The target is a STAS/SEC14 domain-containing protein from Marinicauda, possibly a single domain of the full protein. Its binding site is mostly helical, and an 89-residue minibinder faces it with its second and third helices.

Target sequence: MNIDYWKWIGGSCLYARIPAEPEIKDQLEPVIELLELAKSQELDGLAFDFDHAGTPMKRGEDLWQIDQIMAHAMNSSLKVFAIIDRSQRNAWWLDLVSELEKSGLEARLFYDPQLAREWVETRFNS

Starting binder: NDEEEEIEELMARVIEEVLEEFSDADEEEVAFMREYLREMVRFALKQGMSPSKIRKFLQYIAARLRRYVEEEEEEEEEEEEEEEEEEEQ

Co-folded model of the target and the binder:
């Protein structure tokens, strides 16, 4: 794995900066790798930071990739899922977040990684 | 092997239940959806998902596909409603 990631809040959540790619679809393989890592380490949360999100996928073009992400998320120990898209230009993030919430995960989209961290902290504070 | 056959039969029934929500789709679309759902079941089994998790996963896929269809219908209805409003005005 060649993805930069850091631990948040006692190591139960990982924050990862997703490498920039020309198209967003090429940025999803690292997402799946991080979901596999989350399962193996029994993590409770993941935050993905798309600092430089690629060109958005067209509606319907990416069914397989979205469904792979959902399968991995549903098959993990994750409870909290944050997506950070500083551009806020990719509508399918909203679809992904919506479907994660319908599956029982706490999921949210942010434009600012500090706000995402604060939200995640509220989920894990005792 | 009877356990594997039972899982395959269960998943086939789940797939057909999902496809019932698409009774207005033509045969080609249904055949594509059926094969897609079969591929997703194979993928989920390779990930070690239990049958109950796979059922929830397929229900998610159905909900996503259903919303896509509804959005297309809403776009068509909006165009029709705009014409009716212009006529009534």
């Amino acid at each position: 794995m060649n993805i930069d990631y850091w631990k948040w809040i006692g190591g139960s959540c990982l924050y990862a900066r997703i490498p920039a790619e020309p198209e967003i679809k090429d940025q999803l393989e690292p997402v799946i790798e991080l979901l596999e890592l989350a399962k193996s380490q029994e993590l409770d949360g993941l935050a993905f930071d798309f600092d430089h999100a690629g060109t958005p996928m067209k509606r319907g073009e990416d069914l397989w990739q979205i469904d792979q992400i959902m399968a991995h998320a549903m098959n993990s120990s994750l409870k909290v899922f944050a997506i950070i898209d500083r551009s806020q230009r990719n509508a399918w993030w909203l679809d992904l977040v919506s479907e994660l919430e319908k599956s029982g995960l706490e999921a949210r989209l942010f434009y600012d990684p500090q706000l995402a961290r604060e939200w995640v902290e509220t989920r894990f504070n005792s | 092997n009877d356990e594997e056959e039972e899982i395959e039969e269960l998943m086939a029934r789940v797939i057909e239940e999902v496809l019932e929500e698409f009774s207005d789709a033509d045969e080609e679309e249904v055949a594509f959806m059926r094969e897609y759902l079969r591929e997703m079941v194979r993928f989920a089994l390779k990930q070690g998902m239990s049958p109950s998790k796979i059922r929830k996963f397929l229900q998610y896929i159905a909900a996503r596909l259903r919303r896509y269809v509804e959005e297309e219908e809403e776009e068509e209805e909006e165009e029709e409603e705009e014409e009716e409003e212009e006529e009534e005005q």

The site centres on target residues L63 to N75, with K39, R59 and the stretch from D95 to S103 around them. Every structure and every effect on binding here comes from computation, not experiment. Each round makes one mutation in the parent, the best binder so far.

## Round 1: K53V

Suppose K53V were introduced into the binder. What would happen to its binding?

Prediction: it would probably weaken. In helix 3, lysine and valine alike only graze target M74 and N75. Neighbouring contacts shift, and binder Q47 loses its backbone hydrogen bond to N75, but no clear cause emerges. K53 stays.

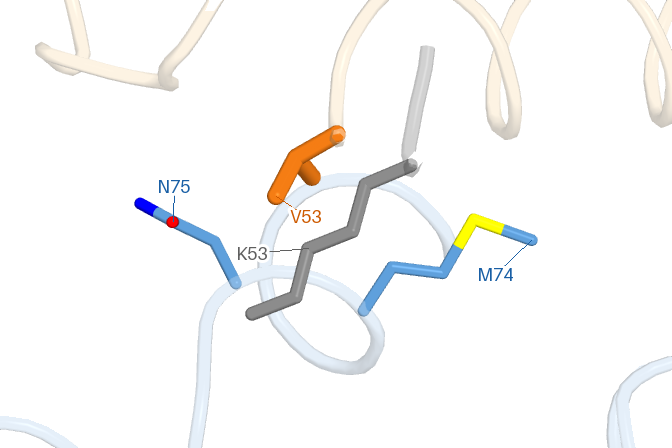
K53V beside target M74 and N75, with the old side chain gray, the new one orange and target residues blue. Dashes in these pictures mark polar contacts in a single prediction; the discussion ignores those that don't recur across predictions.

## Round 2: F57R

Would you keep the F57R variant or drop it?

Prediction: drop it; binding suffers badly. F57, in helix 3, rests against target D67, M70, A71 and M74. Arginine yields no reliable model of the complex, probably because this largely nonpolar patch is a poor place to bury a charge.

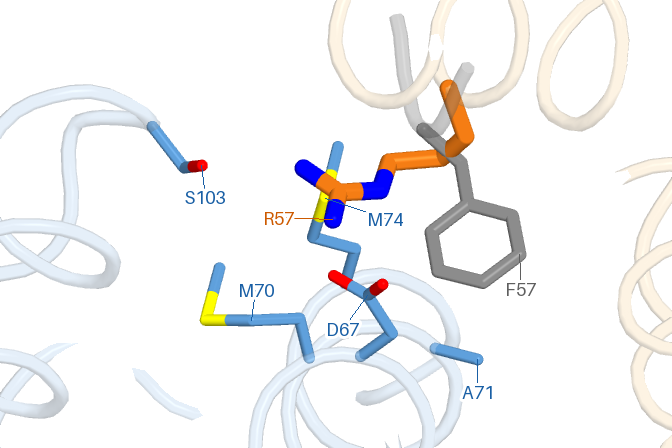
F57R with target D67, M70, A71, M74 and S103.

## Round 3: F43W

Is binding to the target enhanced by the F43W variant?

Prediction: no, greatly diminished. Both rings reach from helix 2 to target W64, Q68, A71 and H72. With tryptophan, however, binder M49 loses A71 and F57 loses M70, suggesting that the larger ring unsettles its neighbours. F43 stays.

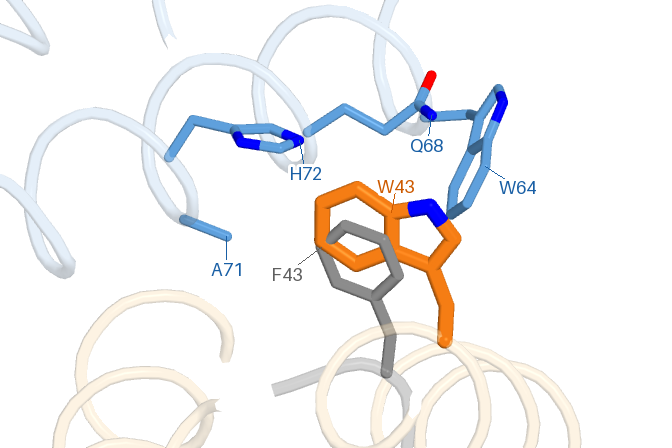
F43W among target W64, Q68, A71 and H72.

## Round 4: M49H

Could M49H cost the binder some of its grip on the target?

Prediction: yes, the grip loosens sharply. M49, in the loop between helices 2 and 3, lies against target A71 and N75. With histidine, the binder cannot be placed with confidence. A rigid ring may fit poorly where a flexible chain can settle, and M49 stays.

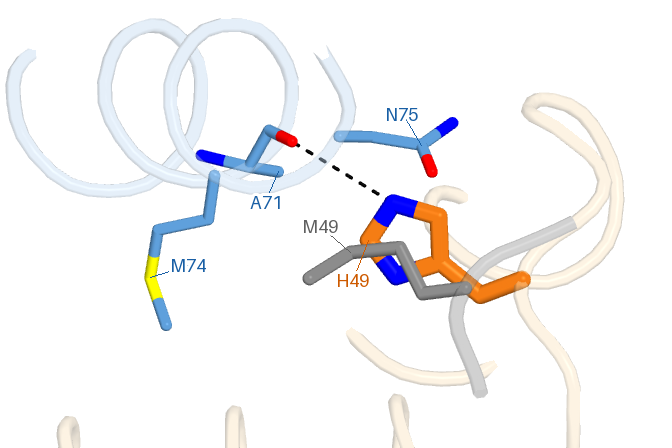
M49H near target A71, M74 and N75.

## Round 5: Y68D

What would happen to binding if Y68D were introduced?

Prediction: probably little change at all. Y68, in helix 3, leans on target R59 and hydrogen-bonds to it through the backbone. Aspartate gives up both contacts and just brushes L63, so they seem dispensable in this parent. With no gain, Y68 stays.

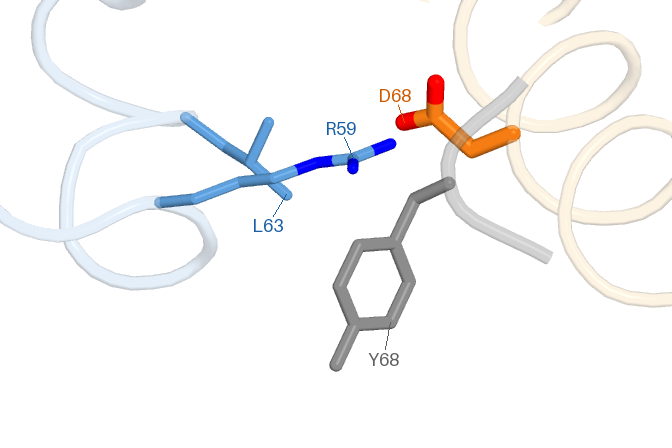
Y68D with target R59 and L63.

## Round 6: Y60R

Would you keep Y60R or drop it?

Prediction: keep it; binding improves. Y60, in helix 3, hydrogen-bonds to target D67 and touches D67, M70 and E99. Arginine retains M70, reaches K102 and forms a salt bridge with E99. That charge pairing plausibly outweighs the lost hydrogen bond and any repulsion from K102. This variant becomes the parent.

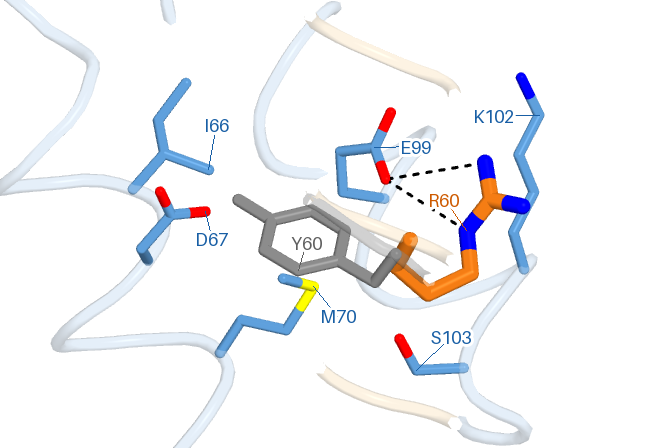
Y60R with target I66, D67, M70, E99, K102 and S103.

## Round 7: R64M

Does R64M enhance binding to the target?

Prediction: no, it diminishes it. R64, in helix 3, forms a salt bridge with target D67, hydrogen-bonds to the L63 backbone and contacts I66 and E99. Methionine nestles against L63, I66 and E99 but makes neither polar interaction, which likely explains the loss. R64 stays.

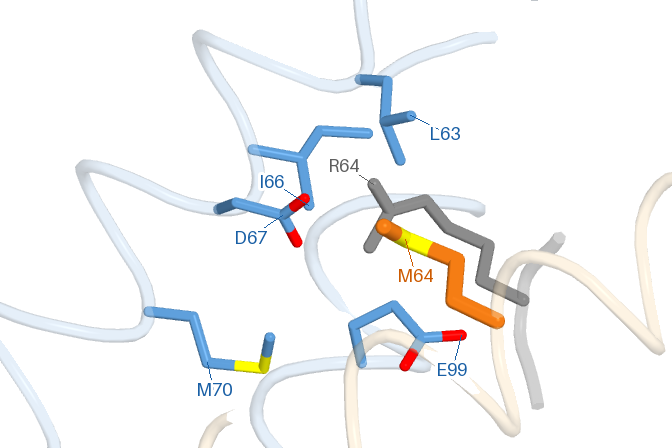
R64M with target L63, I66, D67, M70 and E99.

## Round 8: Y68F

Could Y68F cost the binder some grip?

Prediction: yes, the grip loosens. In this parent, Y68 lies against target R59 and hydrogen-bonds to D62. Phenylalanine touches R59 and G60 but lacks the hydroxyl for that bond. Since aspartate was tolerated in the earlier parent, a polar group may matter more here than the ring. Y68 stays.

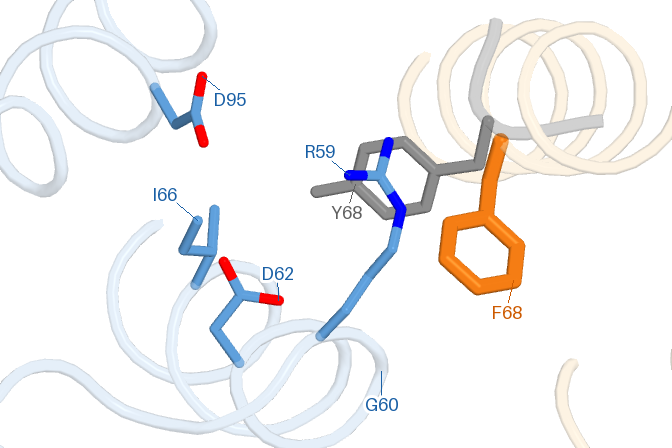
Y68F with target R59, G60, D62, I66 and D95.

## Round 9: Q47L

Suppose the binder carried Q47L. How would its binding respond?

Prediction: it would likely improve. Q47, in helix 2, hydrogen-bonds through its backbone to target K39 and N75. Leucine preserves those bonds and adds side-chain contact with A71 and H72, apparently extending the nonpolar surface beside binder F43. This variant becomes the parent.

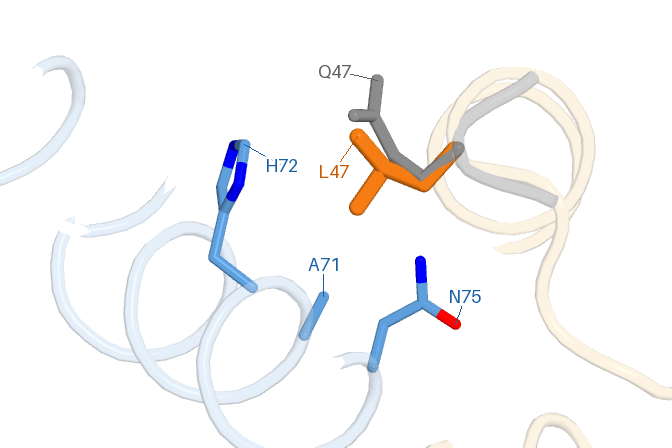
Q47L against target A71, H72 and N75.

## Round 10: M49W

Is M49W a variant to keep or to drop?

Prediction: drop it; binding suffers heavily. Methionine touches target A71 and N75, while tryptophan touches A71 and M74 and hydrogen-bonds to N75. Its neighbours pay for this: binder L47 loses H72 and its bond to N75, and F57 loses M74. As with histidine, a ring seems a poor fit.

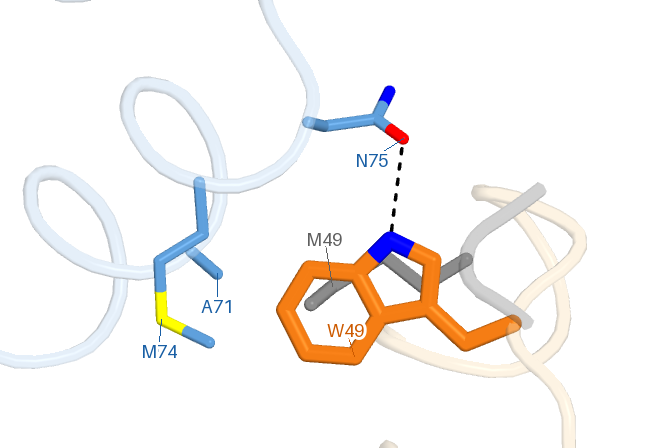
M49W with target A71, M74 and N75.

## Round 11: L47A

Is binding enhanced by the L47A variant?

Prediction: no, strongly diminished. Alanine keeps the backbone bonds to target K39 and N75 but falls short of A71 and H72. Farther away, binder E71 loses its salt bridge with target R59. The result supports the idea that leucine's side-chain packing matters, and L47 stays.

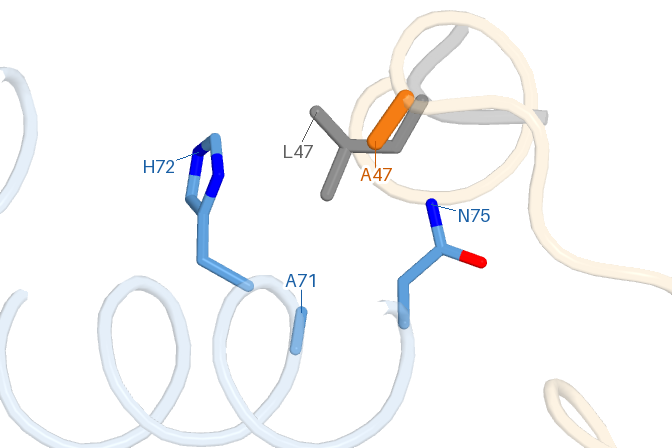
L47A with target A71, H72 and N75.

## Round 12: V18I

Could V18I weaken the binder's grip?

Prediction: no, the grip stays about as before. Position 18 is in helix 1, where neither residue makes lasting contact with the target. Binder Y68 slips off target L63 at no evident cost. The parent is unchanged.

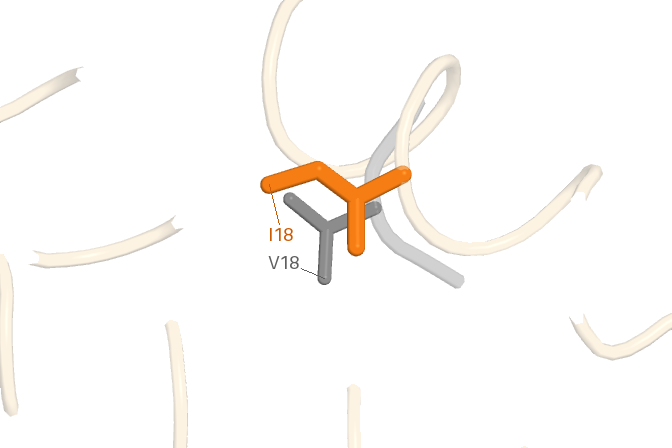
V18I, with no target residue near enough to draw.

## Round 13: E5A

Suppose E5A were introduced. What would happen to binding?

Prediction: probably very little. Neither glutamate nor alanine engages the target from this part of helix 1. Binder Y36 loses a hydrogen bond to the target W64 backbone and Y68 loses L63, seemingly without consequence. E5 stays.

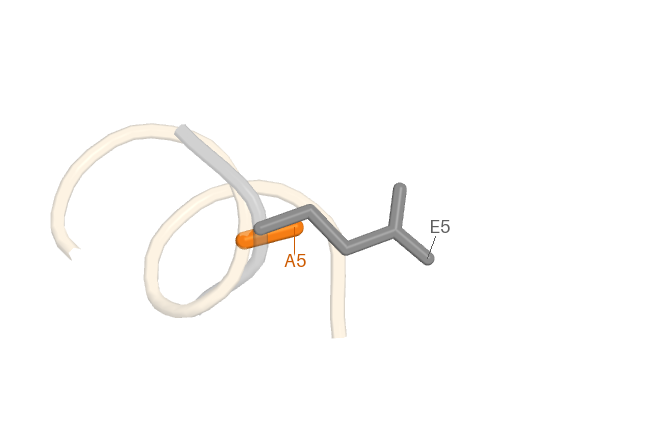
E5A, with no target residue close enough to show.

## Round 14: R60Y

Would you keep or drop the R60Y variant?

Prediction: drop it; binding suffers. Tyrosine regains its hydrogen bond to target D67 and lies against D67, M70, M74 and E99, but the salt bridge with E99 is gone. The preference for arginine thus holds with L47 present, again pointing to charge pairing.

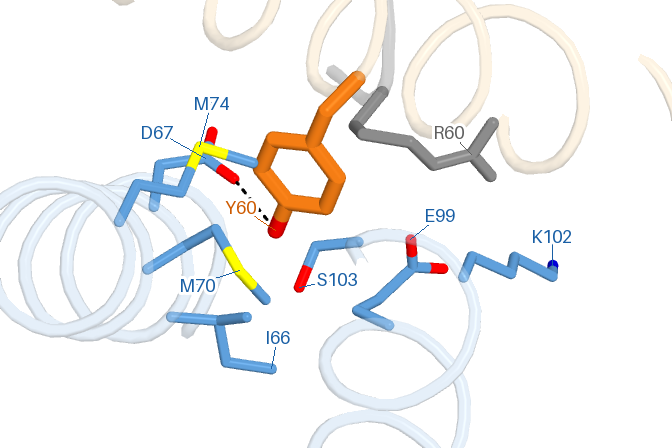
R60Y with target I66, D67, M70, M74, E99, K102 and S103.

## Round 15: L65I

Does the L65I variant enhance binding?

Prediction: no, it is essentially unaltered. L65, in helix 3, sits against target L63, which isoleucine only skims. That contact appears to contribute little, and L65 stays.

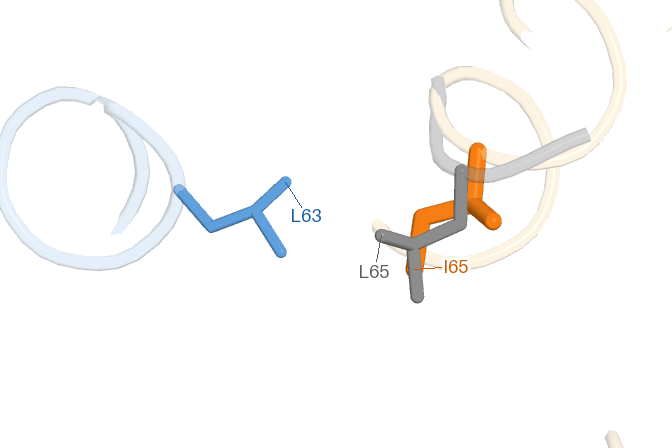
L65I beside target L63.

## Round 16: Y36W

Could Y36W cost the binder some of its hold?

Prediction: yes, the hold loosens. Y36, in helix 2, touches target L63 and hydrogen-bonds to D67 and the backbone of L63 and W64. Tryptophan contacts L63 and W64 and still bonds to D67, but loses the backbone bonds, which the tyrosine hydroxyl is probably better placed to make. Y36 stays.

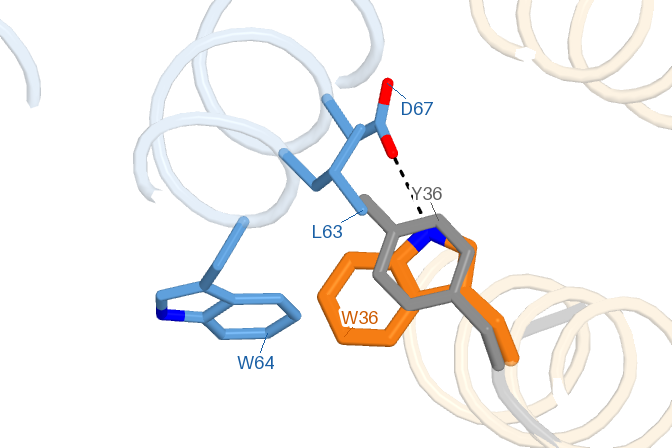
Y36W with target L63, W64 and D67.

## What the target wants

The best design carries Y60R and Q47L. It is predicted to bind far better than the starting binder, with a confidently modelled interface.

Final binder: NDEEEEIEELMARVIEEVLEEFSDADEEEVAFMREYLREMVRFALKLGMSPSKIRKFLQRIAARLRRYVEEEEEEEEEEEEEEEEEEEQ

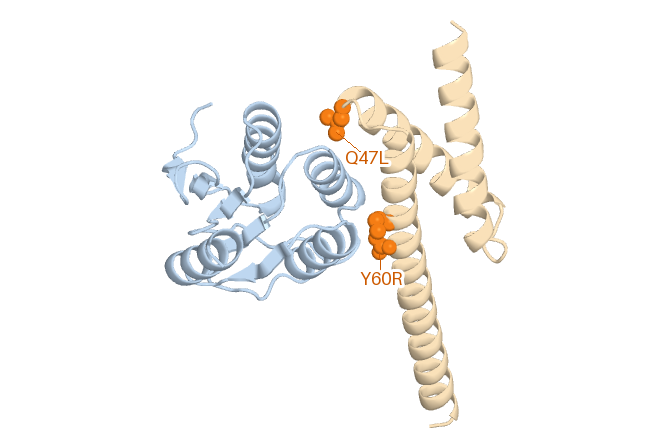
The final complex, with the target pale blue, the binder pale orange and the side chains that differ from the start as orange spheres.

The predictions favor a snug nonpolar core over target M70, A71, H72 and M74, supplied by binder F43, L47, M49 and F57. Size and shape appear important: leucine beats glutamine and alanine at 47, while tryptophan at 43, histidine or tryptophan at 49, and arginine at 57 all carry large predicted penalties.

Beside that core, they favor polar partners for the target's acidic residues: binder R60 for E99, R64 for D67, and Y36 for D67 and the nearby backbone. Tyrosine at 60, methionine at 64 and tryptophan at 36 are best avoided. At the edges, lysine is preferred to valine at 53 and tyrosine to phenylalanine at 68, while the mutations tried at 5, 18 and 65 make little predicted difference.